Client: My target is a methyltransferase domain-containing protein: MSEQRNFPDWQELYRTTPAERLPWYHAGLDPDLAQALERLQVARGRALDLGTGPATQAFALAERGFDVTGTDLSHAAVEQAAAQAAQRGAAVRFVQDDILDSRLDGRFDVVFDRGCFHVLPPDRRGDYVRALRRLVAPGGFFFLKCFSAMEPWTEGPYRFTPEEIREIFGAEFELLSSEETVYQGTLNPLPRALFSVLRPR

My starting design is an 84-residue minibinder: MSERERRRERIRERNRNWLRQFAFSVMDAAEEEAGRDDVTEDDLMDLVRGAYRVMNFFFPEIDPDEEGEELRREHLDEFLRERR

In silico complex, binder last:
Amino acid sequence: MSEQRNFPDWQELYRTTPAERLPWYHAGLDPDLAQALERLQVARGRALDLGTGPATQAFALAERGFDVTGTDLSHAAVEQAAAQAAQRGAAVRFVQDDILDSRLDGRFDVVFDRGCFHVLPPDRRGDYVRALRRLVAPGGFFFLKCFSAMEPWTEGPYRFTPEEIREIFGAEFELLSSEETVYQGTLNPLPRALFSVLRPR
Amino acid sequence: MSERERRRERIRERNRNWLRQFAFSVMDAAEEEAGRDDVTEDDLMDLVRGAYRVMNFFFPEIDPDEEGEELRREHLDEFLRERR
């Protein structure tokens, strides 16, 4: 297969495309995350939205009473999210940050990655897991939404089985569940996704 | 044609429909924001190309060289016909 992946210019994309037109745009809280938070009885705390993009998840978490930080590698995404927060009067913090060399301080009760992990190079996954382990508080949870191995593509974002998630994270995290779902957004039909719930060992 | 080949063909059609959906959405947004008369065909073609770059993550079944550019032009032409 191709040895070179064509990654989008994420900064240009966020600069030129209204958030609601993006394929992964979902206005409310991701339904899988909402259900998981209910089942786990997690109603408040410090929350991190990794790869926040248009920030819909960060804003939705804030509306539910979480103390939210949203991060993205894209300066444009962070600027647009911060401007939107100011317009809404929302107390959400947005920080430009590279999760693979993160400068975030503190620990979070909820960490949600919706679409960030599955675009990372496989040889950097160890760096991701180490950074994540530092950021998830004792007694906290990590929630991951990525593409499912049920999707057949061999290039583009990586796709995962539950067993692969367990293998990748297992040294540092216990996998509580990993279930087939759809990646909510603007595409029709919706792509197949995997939603995983993990906690620090 | 085998069942496996028919499944792959259906997936390719889905992926091409996804490319079309996003490209149209981006072009619609540009015209809504700036006004139809203020967005050139060259601007729209640049937007289509950007949309395809984004969507290549999902389904690289379409050759991005010659065939991909023809598909991008066809979607632009279809967009222009439909808004008239």

Where do they meet?

Consultant: Largely on the target's loops. From the binder's first helix, Trp18 and Gln21 hydrogen-bond to the backbone of the target's Leu187–Pro191 stretch, Phe22 rests on target Leu22 and Pro23, and Glu32 forms a salt bridge with target Arg21. From the second helix, Val54 and Phe57 cover a hydrophobic patch around target Pro8 and Trp10. All structures and binding changes here are computed predictions, unconfirmed by measurement.

Client: Does combining F22D, F57W, F58W and P60N impair binding?

Consultant: Yes, predicted binding is severely impaired. In the starting binder, Phe22 and Phe57 cover hydrophobic surface, Phe58 grazes target Phe147, and the loop residue Pro60 meets target Glu155. The mutant cannot be placed reliably. A charge on a nonpolar patch or oversized rings could be responsible, but no replacement is isolated.

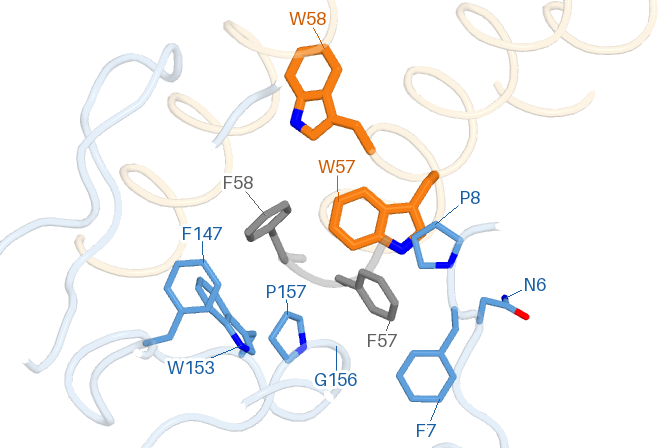
F57W and F58W overlaid on the earlier pose, with old side chains gray, new ones orange and target residues, including Phe7, Pro8 and Phe147, blue. In every panel, a dashed line is a polar contact in that particular model; the text counts only contacts that most of the models share.

Client: Is W18Y an upgrade or a downgrade?

Consultant: A predicted upgrade, and it becomes the working design. Tyr18 keeps the tryptophan's packing on target Leu187 and Pro189 and its hydrogen bond to the Pro189 backbone. It leaves target Pro191, which binder Phe59 picks up, while some packing on target Arg21 and Leu22 goes. The smaller ring may let the binder settle better against this loop.

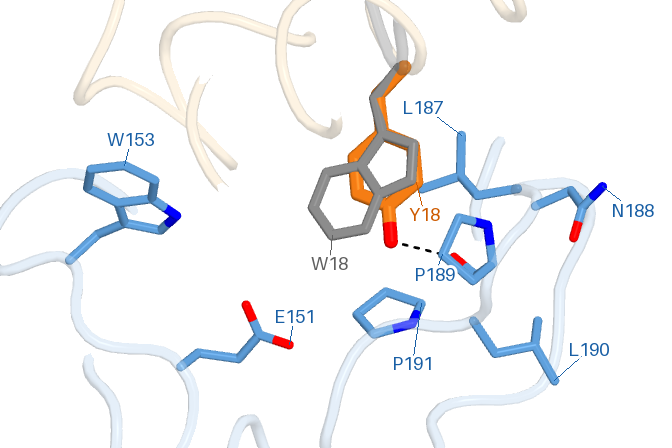
W18Y beside target Leu187, Pro189 and Pro191.

Client: My colleague thinks the mutant with Y18W, V54I, M55F and E61F binds more poorly than the working design. Is that true?

Consultant: Yes, it is predicted to bind far more poorly. Trp18 regains target Pro191, and Ile54 trades target Pro8 for Trp10. Where flexible Met55 lies against target Pro23 and Leu187, Phe55 only brushes Leu187, and Phe61 lacks Glu61's contact with target Trp153. Larger hydrophobic groups seem to fit less well, though the blame cannot be divided.

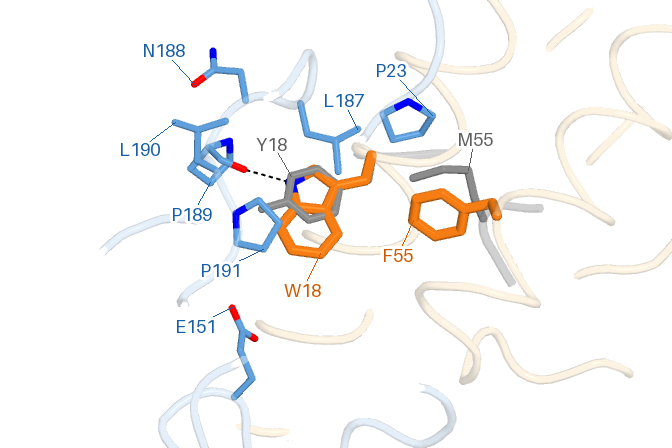
Y18W and M55F near target Pro23, Leu187 and Pro189.

Client: Is the mutant with N15I, F58W, P60Y and E61W worse at binding?

Consultant: Yes, far worse in the prediction, with no dependable bound structure. In the working design, Phe58 nestles among target Trp10, Trp24, Phe147 and Pro157, Asn15 and Glu61 touch target Trp153, and Pro60 meets target Glu155 and Gly156. Bigger rings may crowd these sites, and losing proline may loosen the binder's loop.

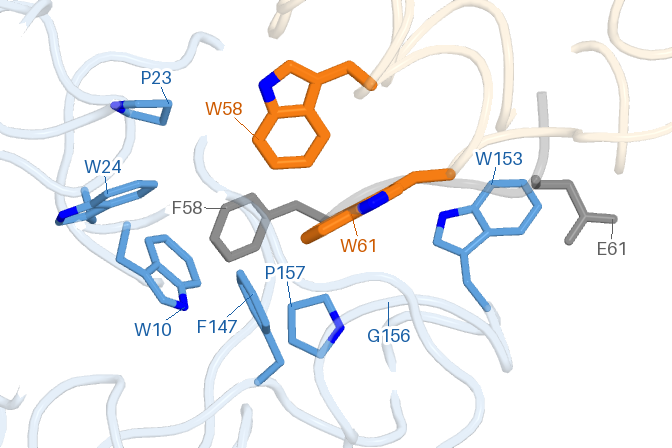
F58W and E61W overlaid on the earlier pose, near target Trp10, Trp24, Phe147 and Trp153.

Client: Does I11L with Y18W impair binding?

Consultant: Yes, modelled binding is impaired. On the first helix, Ile11 touches target Pro152 and Trp153, whereas Leu11 reaches only Pro152. Trp18 recovers target Pro191, but binder Ser25 loses its hydrogen bonds to target Arg21, and binder Phe57 leaves target Val119. Such distant losses suggest a shift in how the binder sits.

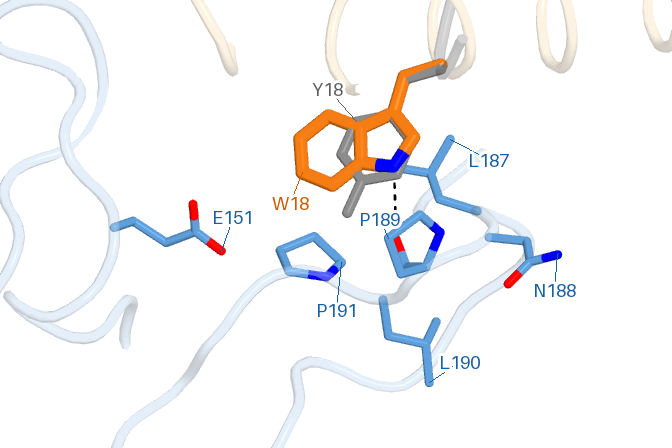
Y18W beside target Leu187, Pro189 and Pro191.

Client: Is Q21V an upgrade or a downgrade?

Consultant: A computed downgrade. Binder Gln21 lies against target Asn188 and hydrogen-bonds to its backbone, while Val21 makes no lasting contact. Valine is shorter and has no amide, so the likely cost is both reach and the hydrogen bond.

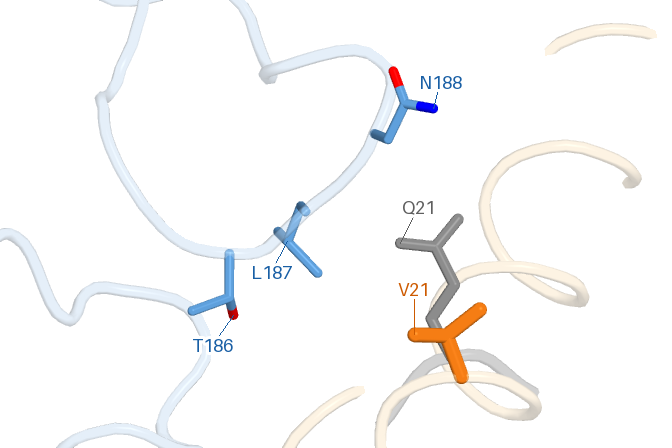
Q21V near target Thr186, Leu187 and Asn188.

Client: My colleague expects R4E with E33R to bind more poorly. What is your opinion?

Consultant: The prediction agrees, by a large margin. Both positions are on the first helix. Position 4 stays clear of the target either way, and Arg33 just grazes target Thr16, where Glu33 has no stable partner. Binder Met55 loses target Leu187, but these small changes hardly explain such a drop.

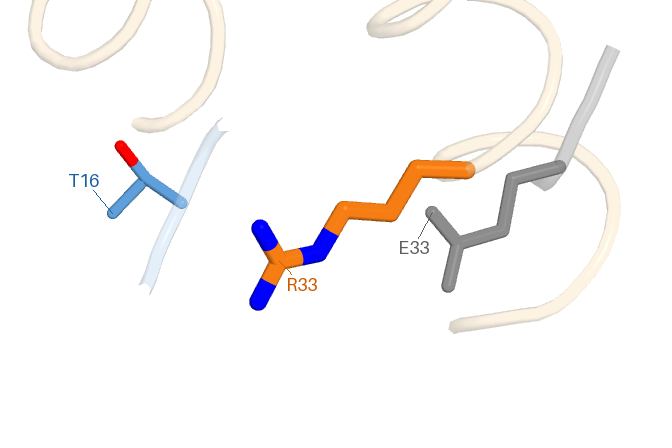
E33R beside target Thr16.

Client: Is Y18I worse at binding than the working design?

Consultant: Yes, it is predicted to be much worse, and no trustworthy placement emerges. Isoleucine has neither the ring that Tyr18 lays on target Leu187 and Pro189 nor a hydroxyl for the Pro189 backbone, so it probably removes an anchor.

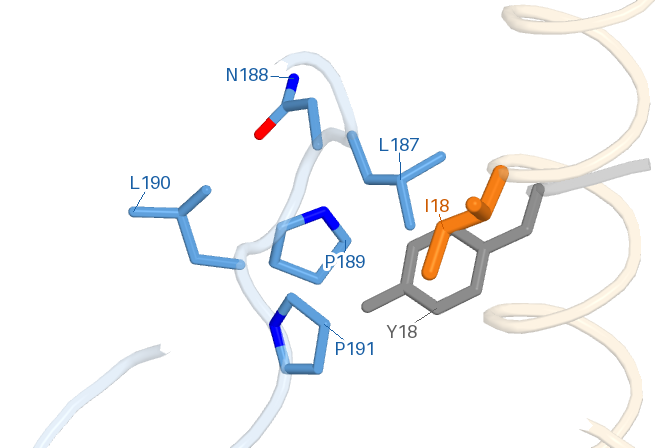
Y18I overlaid on the earlier pose, beside target Leu187 and Pro189.

Client: Do I11N, Y18W, A34Y and F59Y together impair binding?

Consultant: Yes, expected binding falls sharply. Asn11 keeps target Pro152 but loses Trp153. Trp18 retains the hydrogen bond while its packing moves from target Pro189 to Pro191. In the binder's loop, Tyr59 gives up Phe59's contact with target Pro191, and neighboring Phe58 leaves target Phe147. Position 34 stays out of contact. The damage may be cumulative.

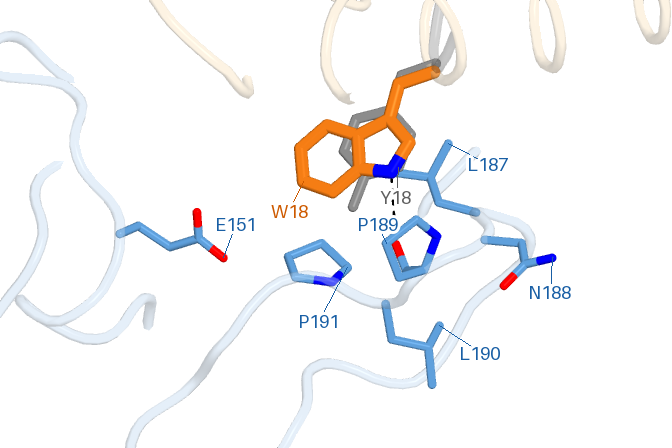
Y18W near target Leu187, Pro189 and Pro191.

Client: Would F57M be an upgrade or a downgrade?

Consultant: A downgrade, as modelled. Binder Phe57 spans target Phe7, Pro8, Trp10, Val119 and Pro157, while Met57 keeps only Phe7 and Pro8. Binder Phe59 gains target Trp153, but Ala29 and Phe58 lose target Pro18 and Phe147, respectively. A broad ring apparently fills this hollow better than a slender chain.

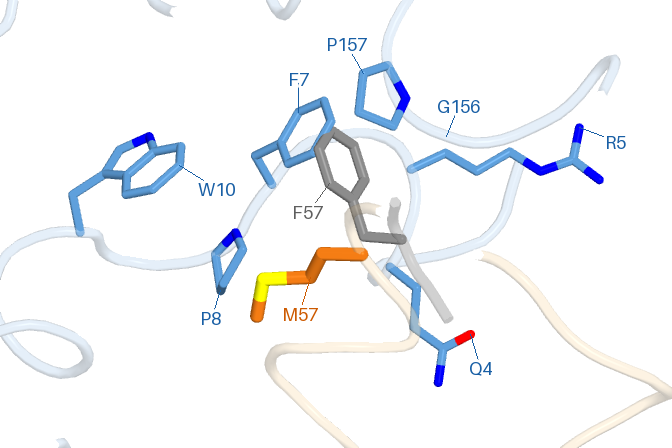
F57M among target Phe7, Pro8, Trp10 and Pro157.

Client: Is it true, as my colleague thinks, that Y18W with Q21M binds more poorly?

Consultant: Yes, far more poorly by prediction, and its position on the target is uncertain. Tyr18 and Gln21 both hydrogen-bond to the target's backbone, at Pro189 and Asn188. Methionine has roughly glutamine's length but no amide, which may compound the return to the less favored tryptophan.

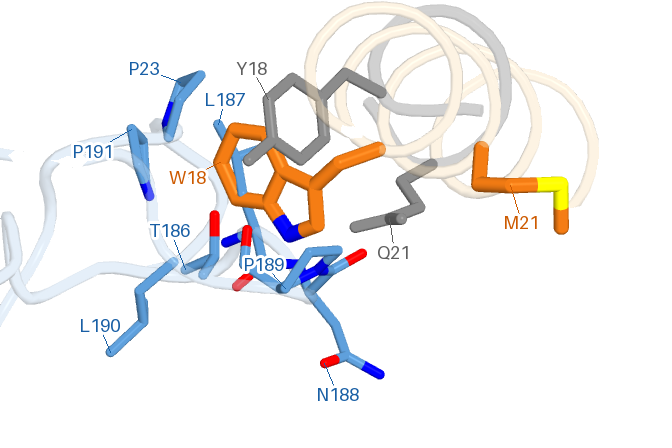
Y18W and Q21M overlaid on the earlier pose, near target Asn188 and Pro189.

Client: Is the N15L mutant worse at binding?

Consultant: Yes, computed binding is much worse. Asn15, on the first helix, rests against target Trp153, which Leu15 only skims. Binder Met55 and Phe59 lose target Leu187, and Arg14 loses target Pro189. New contacts elsewhere, including a hydrogen bond from binder Glu61 to the backbone of target Thr154, apparently fail to compensate.

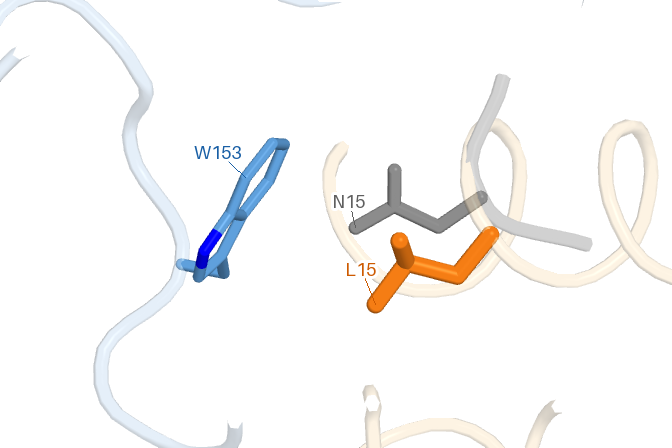
N15L beside target Trp153.

Client: Does A29D with P60K impair binding?

Consultant: Yes, heavily in the prediction, which yields no credible bound arrangement. Small Ala29, on the first helix, fits against target Pro18 and Arg21, and Pro60 against target Glu155 and Gly156. Each new charge would have an opposite charge nearby, but close fit and loop shape may matter more.

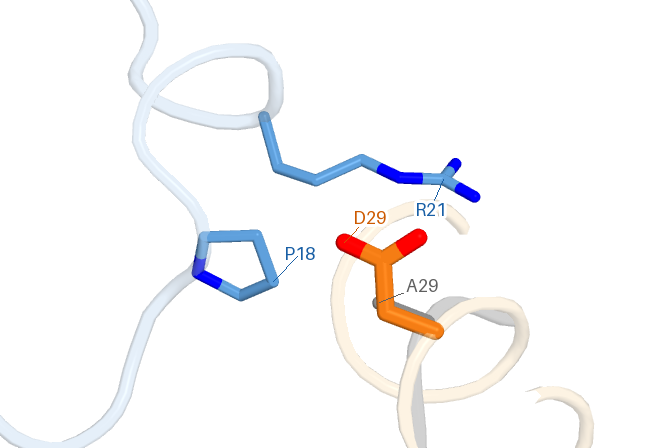
A29D overlaid on the earlier pose, beside target Pro18 and Arg21.

Client: Is S25Y an upgrade or a downgrade?

Consultant: A large predicted downgrade. Ser25, on the first helix, hydrogen-bonds to target Arg21 through both side chain and backbone. The mutant has no reliable placement, so I can only infer that tyrosine is too bulky for that close approach.

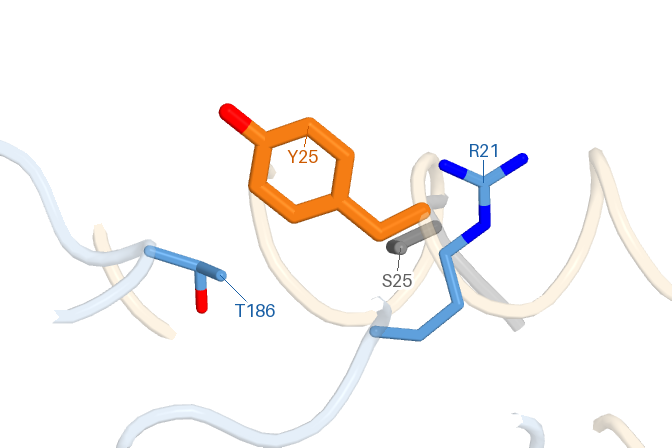
S25Y overlaid on the earlier pose, near target Arg21 and Thr186.

Client: My colleague suspects that I11N with Y18R binds more poorly. Do you agree?

Consultant: Yes, modelled binding is far poorer, and the new contacts are unresolved. In the working design, Ile11 leans on target Pro152 and Trp153, and Tyr18 on target Leu187 and Pro189. Arginine can donate hydrogen bonds, but its charged, flexible chain may be a poor substitute for the ring. Its effect cannot be separated from Asn11's.

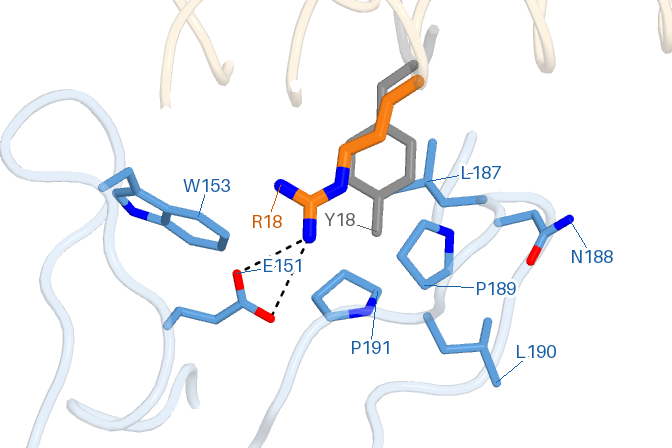
Y18R near target Glu151, Leu187 and Pro189.

Client: Is Y18F worse at binding than the working design?

Consultant: Yes, far worse as computed, with no convincing fit to the target. Only the hydroxyl is removed, which suggests that Tyr18's hydrogen bond to the backbone of target Pro189 is central. That would also explain why tryptophan, whose ring NH can donate a hydrogen bond, is tolerated in the starting design.

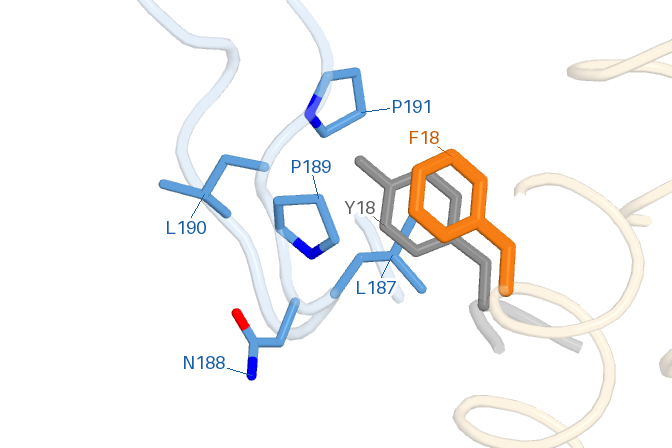
Y18F overlaid on the earlier pose, beside target Leu187 and Pro189.

Client: Does R4E with R72K impair binding?

Consultant: No, it improves predicted binding, and both replacements join the working design. Neither position 4 nor position 72, on the third helix, holds a target contact before or after, and binder Phe58 loses target Trp24. The contacts do not explain the gain.

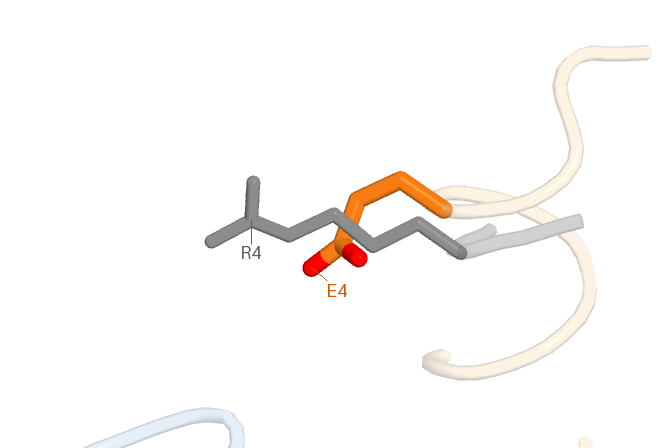
R4E, with no target residue close enough to be drawn.

Client: Is the mutant with I11N, E33R, R49E and H75Y an upgrade or a downgrade?

Consultant: A predicted upgrade, and all are carried forward. Arg33 now rests on target Pro18, and Glu49, on the second helix, brushes target Arg5, perhaps with some charge attraction. Neither predecessor has a stable contact. Asn11 skims target Glu151 and Trp153, where Ile11 only grazes Trp153. Position 75 stays away from the target, and binder Arg14 loses target Pro189. No single replacement earns the credit, and since I11N and E33R also occur in poorer mutants, context probably matters.

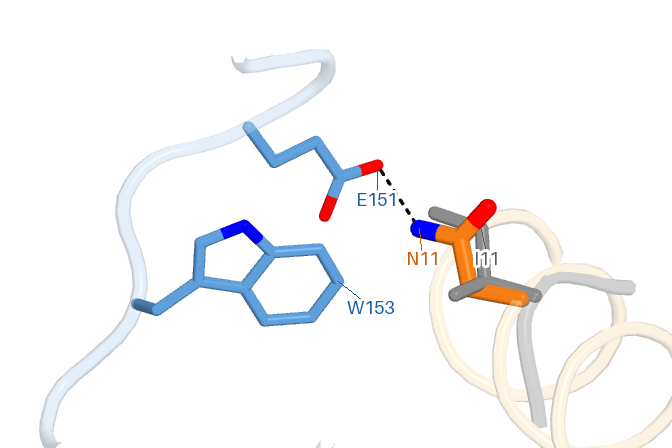
I11N near target Glu151 and Trp153.

Client: Which design is best overall?

Consultant: That one, which is predicted to bind far better than the start and has a confidently modelled interface. It carries R4E, I11N, W18Y, E33R, R49E, R72K and H75Y: MSEEERRRERNRERNRNYLRQFAFSVMDAAEERAGRDDVTEDDLMDLVEGAYRVMNFFFPEIDPDEEGEELKREYLDEFLRERR

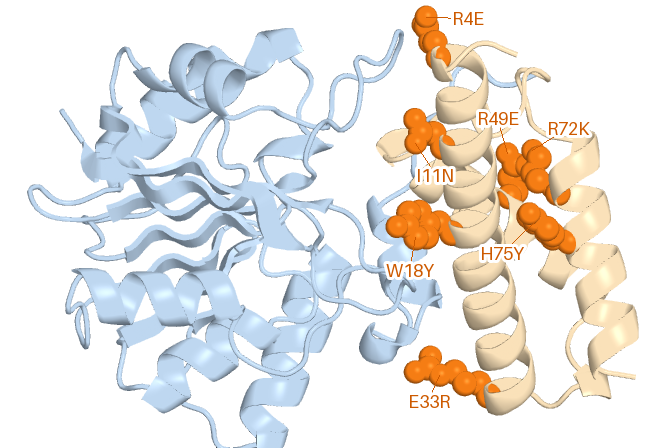
The whole final complex, with the target pale blue, the binder pale orange and side chains that differ from the start as orange spheres.

Client: What does this target want from a binder?

Consultant: The predictions favor side chains that both pack against the target's Leu187–Pro191 loop and hydrogen-bond to its backbone: tyrosine at binder position 18 and glutamine at 21. Around target Arg21, they favor a small polar Ser25, accompanied in the final design by compact Ala29 and salt bridges from Asp28 and Glu32. They also favor phenylalanine at 57 against target Phe7, Pro8 and Trp10, and asparagine over leucine at 15. Binder Phe22, Val54, Met55, Phe58 and Phe59 complete the hydrophobic face, although these are only ever replaced in combinations.

The predictions disfavor removing the hydrogen-bonding groups at 18 and 21 or adding bulk at 25. With less certainty about the individual culprits, they also disfavor enlarging the hydrophobic face's side chains, putting aspartate at 22 or 29, and replacing Pro60. Changes at the rim and away from the interface can help, but are best judged as combinations.